# Changing a nanobody against a PqqD family protein

Our target is a PqqD family protein from Alphaproteobacteria.

Target sequence: MAIQPTPLAATDTVKRAQFVIEADVDGEIVVLNPDTGACYGLDRIATEIWRELAEPGRVGDICSALLARYDVDRATCETQVRELLEHLRGEGVVELCAKDAR

Starting nanobody, numbered sequentially along its chain: QVQLQESGGGLVQPGGSLRLSCAASGDTISGYTGGWYRQSPGKQRELVATISSGGGTIHVYSVKGRFTISRENAKNAWYLQMNSLKPEDTGVYYCHAIPNYRIGSWGQGTQVTVSS

The two are predicted to dock like this:
């Protein structure tokens, strides 16, 4: 039985995986997972979410940053942020930070 | 790989309306996020709006209440309804489509000119 990742909550902190390669082409980011060779093109909204992860970031804070910048309802914003981050986590380019690492 | 063709641009007076269409071919759009971008001469291409495969929309504040992005999967198309047009909306409008975080595709652009 494969281990299923727990869905991301607003209180979770996420970060970019250490080995990810990225290129910024005309305001859009392309992300490469060097282990799989997969490329992920990020549209402008996904690029903005990715840029919020220049430092490890709480999922809820990323949503708040988008709500402050765009005309979007909260439910749509939360869904799109969570779906992107969960997808990128499943692809190994975003990681969930340990909550109790002390 | 999806191919995109914009249409519906043109010359319009301030306060007028236009509806842009983006016809897709080569794939169905049901799994794509669609977007509209615009570029004025000498400026970077900027986001106008996106619509996810589930129908959730995001607009930039400068078009709030005036522009509405939509999709019609049955016609394999995205749209941008543009109302209350202003001279600052002048530019080339590009359709963008991206499938499940893969490399996206761009249309060729359609000119919108808002002028007396």
């Amino acid at each position: 039985m494969a281990i299923q990742p727990t869905p991301l909550a607003a209180t979770d902190t996420v970060k970019r995986a250490q080995f990810v390669i990225e290129a910024d082409v005309d305001g859009e980011i392309v992300v490469l997972n060097p282990d799989t060779g997969a490329c992920y093109g990020l549209d402008r909204i996904a690029t903005e979410i990715w840029r919020e992860l220049a430092e490890p970031g709480r999922v809820g804070d990323i949503c708040s940053a988008l709500l402050a910048r765009y005309d979007v309802d909260r439910a749509t914003c939360e869904t799109q942020v969570r779906e992107l981050l969960e997808h990128l986590r499943g692809e190994g380019v975003v990681e969930l930070c340990a909550k109790d690492a002390r | 790989q999806v191919q995109l063709q914009e249409s519906g641009g043109g010359l319009v007076q301030p306060g007028g309306s236009l509806r842009l269409s983006c016809a897709a071919s080569g794939d169905t759009i049901s799994g794509y996020t669609g977007g509209w971008y615009r570029q004025s001469p000498g400026k970077q291409r900027e986001l106008v709006a996106t619509i996810s495969s589930g129908g959730g929309t995001i607009h930039v504040y400068s078009v709030k209440g005036r522009f509405t992005i939509s999709r019609e999967n049955a016609k394999n198309a995205w749209y941008l309804q543009m109302n209350s047009l202003k001279p600052e909306d002048t530019g080339v409008y590009y359709c963008h489509a991206i499938p499940n975080y893969r490399i996206g595709s761009w249309g060729q652009g359609t000119q919108v000119t808002v002028s007396s």

Every structure and outcome here is computed, and none has been confirmed by experiment.

## Design 1: T57D and Y101R

T57D with Y101R yields a binder predicted to grip the target far less firmly than the start, which remains our running best. Originally, T57 in CDR2 only grazes the target, while Y101 in CDR3 pairs backbones with target G41 and rests against target L84 and H87. The variant cannot be placed reliably, so we can only suspect that arginine suits this partly hydrophobic patch poorly.

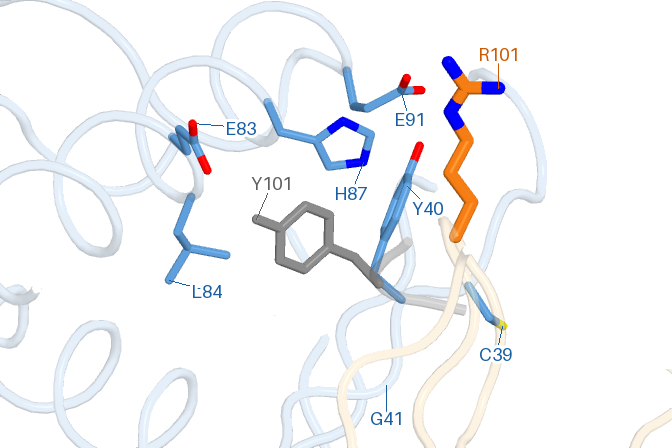
Y101R laid onto the earlier pose near target G41, L84 and H87, with the old side chain gray, the new one orange and target residues blue. Here and below, any dashes link polar atoms that lie close in one sampled model; the description keeps to bonds found in a majority of the models.

## Design 2: I98Q and N100G

With I98Q and N100G, predicted binding strength is higher, and we carry both forward. In CDR3, I98 lay against target G41, L42 and D43; glutamine instead hydrogen-bonds to the G41 backbone. Glycine at 100 gives up only a faint touch on target H87. An amide may suit that exposed backbone, though either change could be responsible.

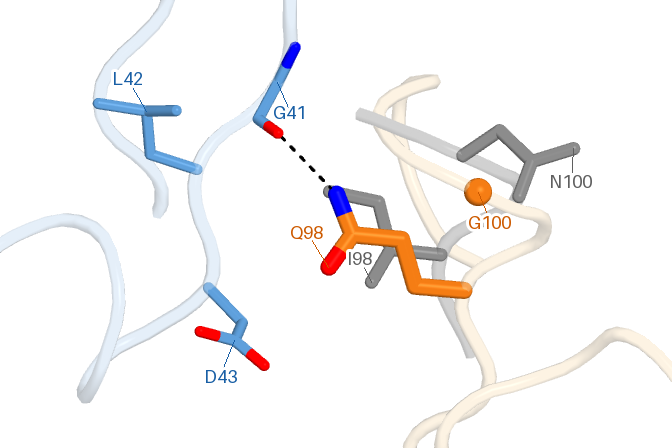
I98Q and N100G, with target G41, L42 and D43.

## Design 3: Q98I and I103F

After Q98I and I103F, modelled binding deteriorates against the running best. Phenylalanine extends the reach of CDR3 position 103 from target V30 to C39 and G41, but isoleucine at 98 loses the hydrogen bond to G41. Perhaps extra packing cannot repay that loss.

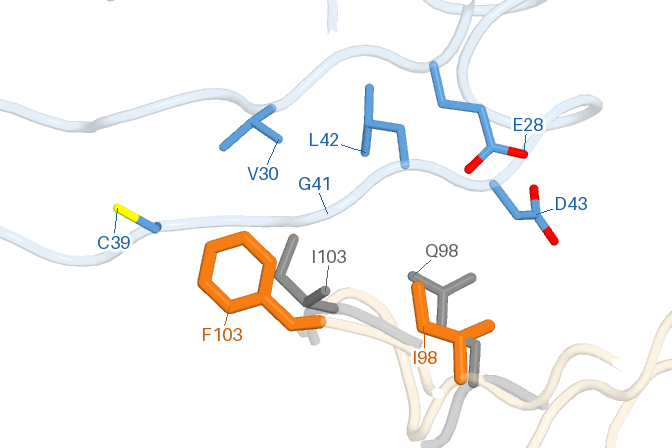
Q98I and I103F, with target V30, C39, G41 and D43.

## Design 4: I58L and R102Q

I58L with R102Q gives a binder expected to hold less firmly than the running best. Leucine in CDR2 meets target I45, Y70 and V72, just as isoleucine does, and either residue at CDR3 position 102 merely brushes target G41. The contacts do not explain this result.

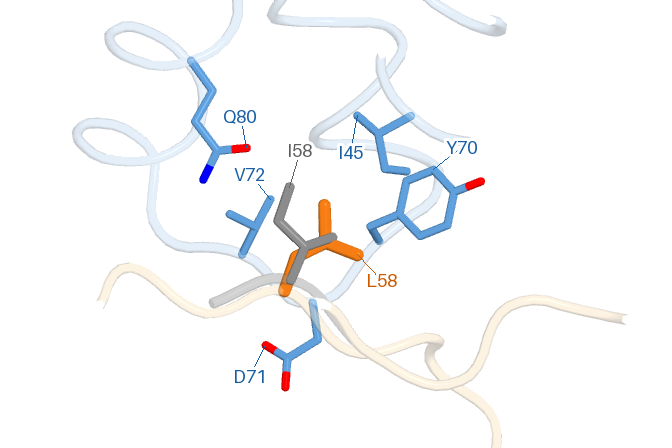
I58L beside target I45, Y70 and V72.

## Design 5: R102N and I103R

Computed binding strength with R102N and I103R is far lower than for the running best. Position 102 still just skims target G41. Arginine at 103 leaves target V30 for V25 and forms a salt bridge with target E28. That sounds attractive, but the hydrophobic contact with V30 may be worth more.

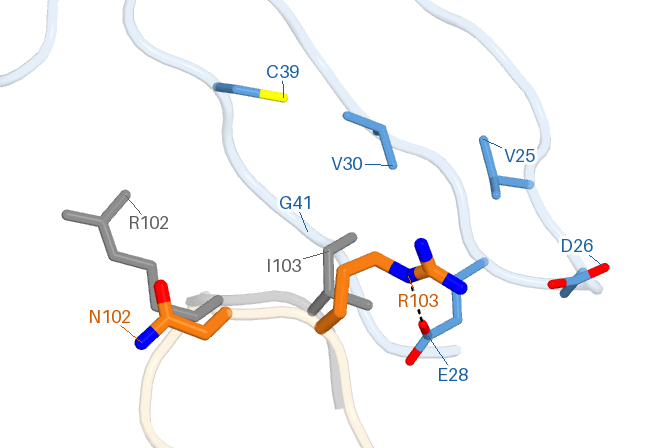
R102N and I103R, with target V25, E28, V30 and G41.

## Design 6: I58T and G104S

Following I58T and G104S, predicted binding falls sharply below the running best. Threonine keeps the same target neighbors, I45, Y70 and V72, but brings a hydroxyl to a largely nonpolar patch, a plausible cost. In CDR3, G104 has no lasting contact; serine adds a hydrogen bond to target E28 without rescuing the pair.

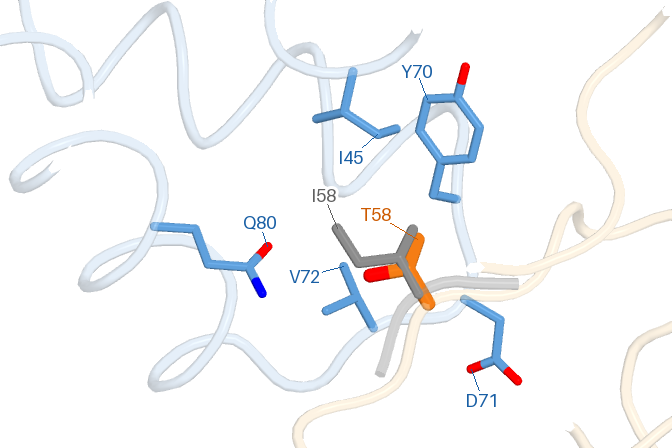
I58T beside target I45, Y70 and V72.

## Design 7: Q98D and Y101F

Q98D with Y101F produces a much looser predicted grip than the running best. Aspartate loses the hydrogen bond to target G41 and sits against target D43, where the negative charges probably repel. Phenylalanine still lies on target L84 and H87, but its backbone bond to G41 is missing too.

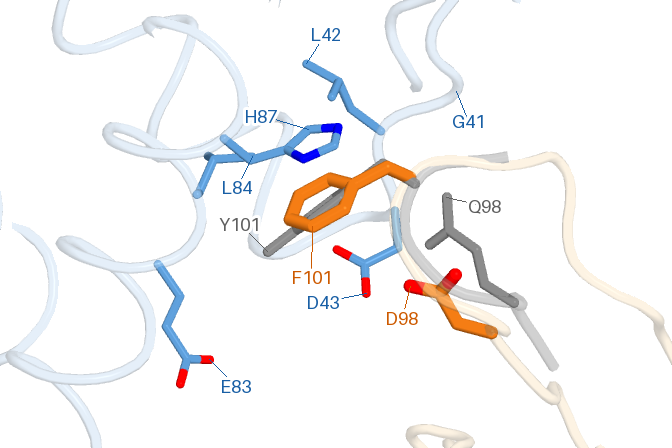
Q98D and Y101F, with target G41, D43, L84 and H87.

## Design 8: R102P and G104A

For R102P with G104A, expected binding strength is far below the running best. Neither original residue has much contact with the target, yet the variant finds no dependable placement. Proline restricts the backbone and alanine removes glycine's freedom, so the loop's shape may be disturbed.

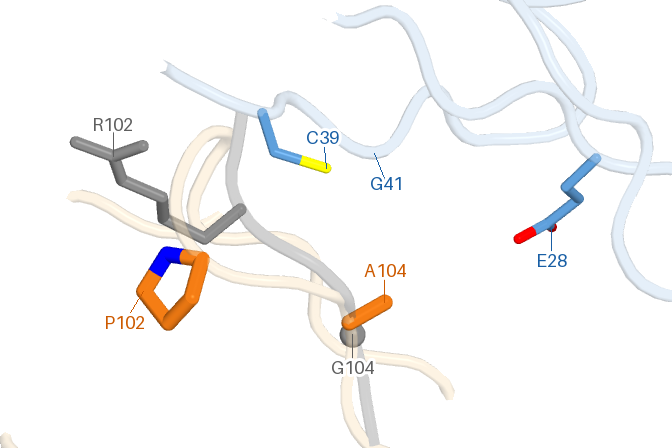
R102P and G104A, with target E28, C39 and G41.

## Design 9: R102G and G104I

With R102G and G104I, modelled binding again deteriorates greatly relative to the running best, and the new contacts are too uncertain to read. Notice that serine, alanine and isoleucine at 104 all accompany large losses. The binder may need glycine here, although each design also carries another change.

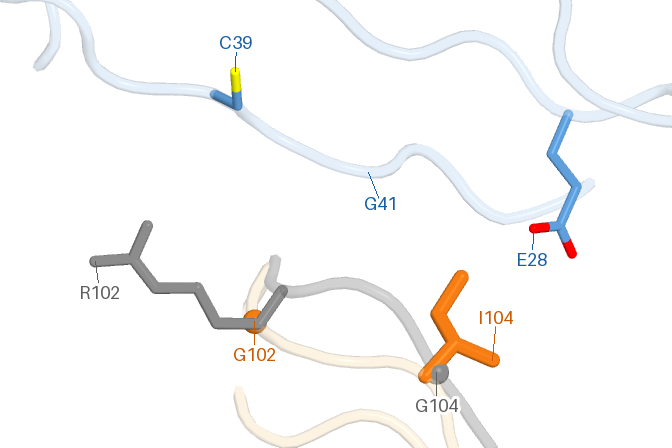
R102G and G104I, with target E28, C39 and G41.

## Design 10: H59R and P99K

H59R with P99K yields a binder predicted to grip more firmly, and it becomes the running best. H59 in CDR2 already pairs backbones with target D71. Arginine keeps that bond, lies against D71 and forms a salt bridge with its carboxylate. Neither proline nor lysine at CDR3 position 99 engages the target consistently, so the new charge pair is the likelier explanation, though we never see it alone.

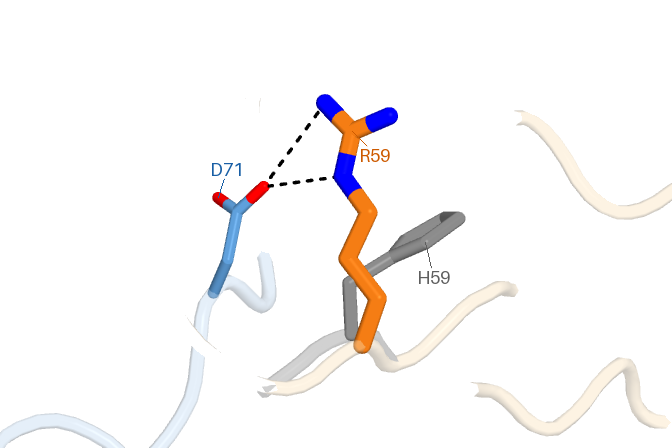
H59R beside target D71.

## Design 11: R59T and Q98K

Predicted binding strength with R59T and Q98K is lower than for our new running best. Threonine retains only the backbone bond to target D71. Lysine preserves the hydrogen bond to target G41 and adds contact with L42 and D43, while binder Y101 picks up target Y40. Those additions apparently fail to offset the lost salt bridge.

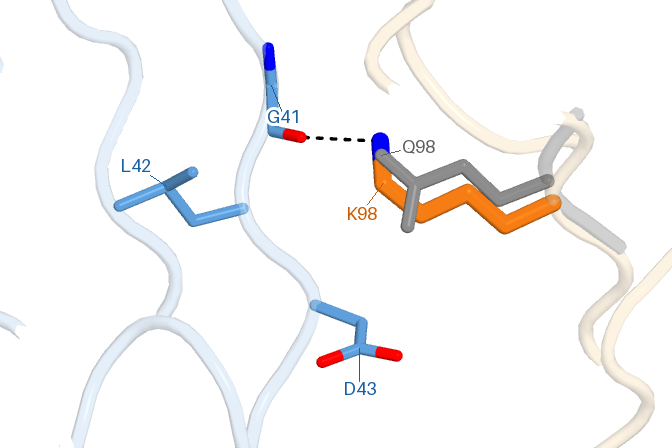
Q98K beside target G41, L42 and D43.

## Design 12: Y101F and I103N

After Y101F and I103N, computed binding weakens against the running best. This time phenylalanine keeps tyrosine's contacts, including the backbone bond. Asparagine, however, lets go of target V30 and hardly reaches G41, and elsewhere binder Y37 loses its hydrogen bond to the backbone of target R44. Again, a polar side chain seems a poor partner for V30.

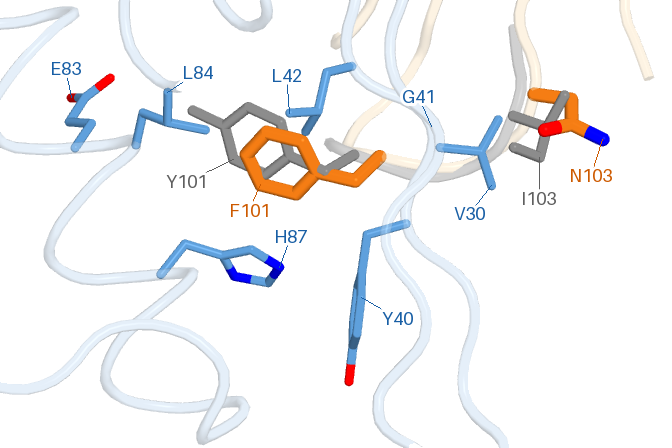
Y101F and I103N, with target V30, G41, L84 and H87.

## Design 13: Q98Y and I103L

Q98Y with I103L makes a binder expected to hold far less firmly than the running best. Leucine maintains contact with target V30 and adds G41. Tyrosine rests on target D43 and hydrogen-bonds there, abandoning the G41 backbone. This suggests that the partner of a hydrogen bond matters.

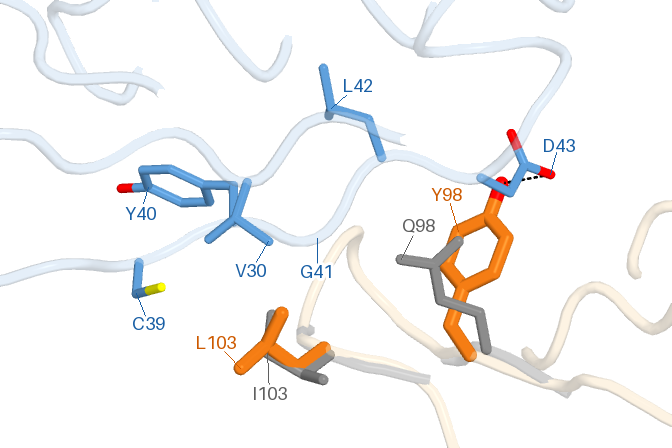
Q98Y and I103L, with target V30, G41 and D43.

## Design 14: I58D and Y101R

Modelled binding strength for I58D with Y101R is far lower than for the running best, and no trustworthy arrangement emerges. We are putting charges where the binder met target I45, Y70 and V72, and target L84 and H87. Both changes plausibly spoil nonpolar packing.

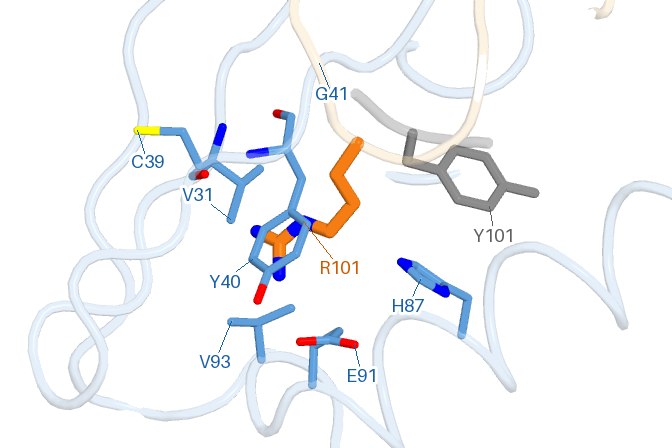
Y101R laid onto the earlier pose, near target Y40, G41 and H87.

## Design 15: R59H and Q98I

With R59H and Q98I, predicted binding drops steeply from the running best. Histidine keeps the backbone bond to target D71 but loses the salt bridge; isoleucine trades the bond to target G41 for contact with D43. Binder K99 and G100 are still present, so R59 and Q98 evidently matter, at least taken together.

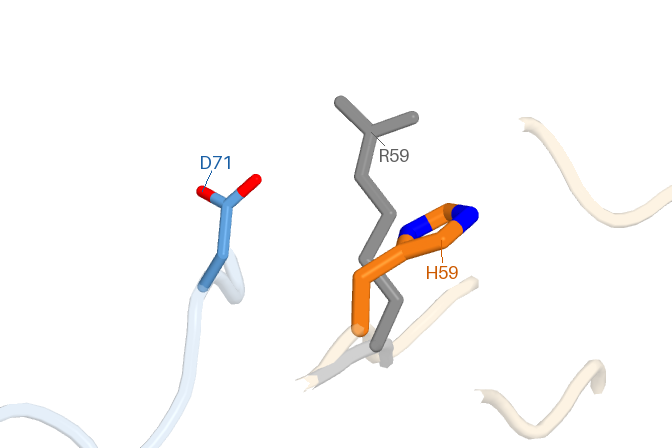
R59H beside target D71.

## Design 16: T57H and I58F

T57H with I58F yields a binder predicted to grip about as firmly as the running best, so we keep neither change. Histidine, like threonine, only grazes target D71, V72 and T76. Phenylalanine retains target I45, Y70 and V72 and also reaches L66, C77 and Q80. The patch seems to accept a larger hydrophobic group, without a clear benefit in this pairing.

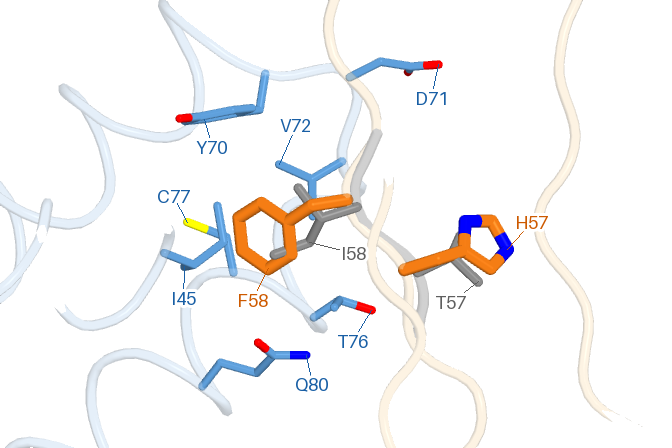
T57H and I58F, with target I45, Y70, V72, C77 and Q80.

## What this target wants

Our overall best is design 10, carrying H59R, I98Q, P99K and N100G. It is predicted to bind far better than the start, with a confidently modelled interface.

Final sequence: QVQLQESGGGLVQPGGSLRLSCAASGDTISGYTGGWYRQSPGKQRELVATISSGGGTIRVYSVKGRFTISRENAKNAWYLQMNSLKPEDTGVYYCHAQKGYRIGSWGQGTQVTVSS

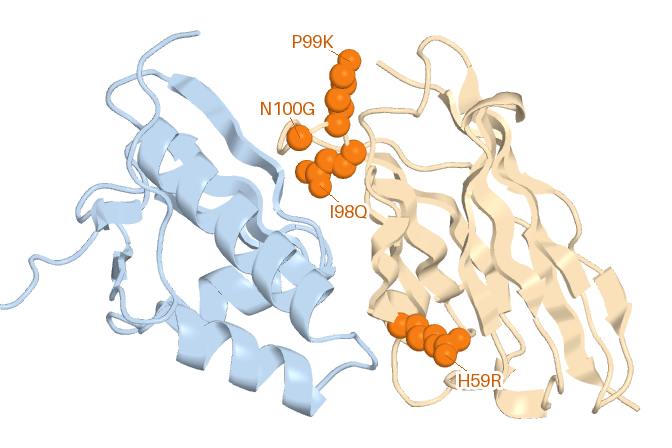
The whole final complex, with the target pale blue, the binder pale orange and side chains that differ from the start as orange spheres.

Because the changes come in pairs, our lessons about single positions are inferences. In CDR2, the predictions favor a hydrophobic residue at 58 against target I45, Y70 and V72: isoleucine, or possibly phenylalanine, whereas the leucine design fares worse. Next door, they favor arginine at 59, engaging both the backbone and the charge of target D71.

In CDR3, they favor glutamine at 98 for the backbone of target G41, tyrosine at 101 against target L84 and H87, and isoleucine at 103 on target V30. The unchanged framework also carries the interface: binder Y37, R45 and L47 meet target R44, while binder V60, Y61 and K64 gather around target Y70 and D71.

The predictions discourage polar or charged residues at binder positions 58 and 103, arginine at 101, and an acid at 98 beside target D43. They also favor leaving binder R102 and G104 alone, however little those residues touch the target.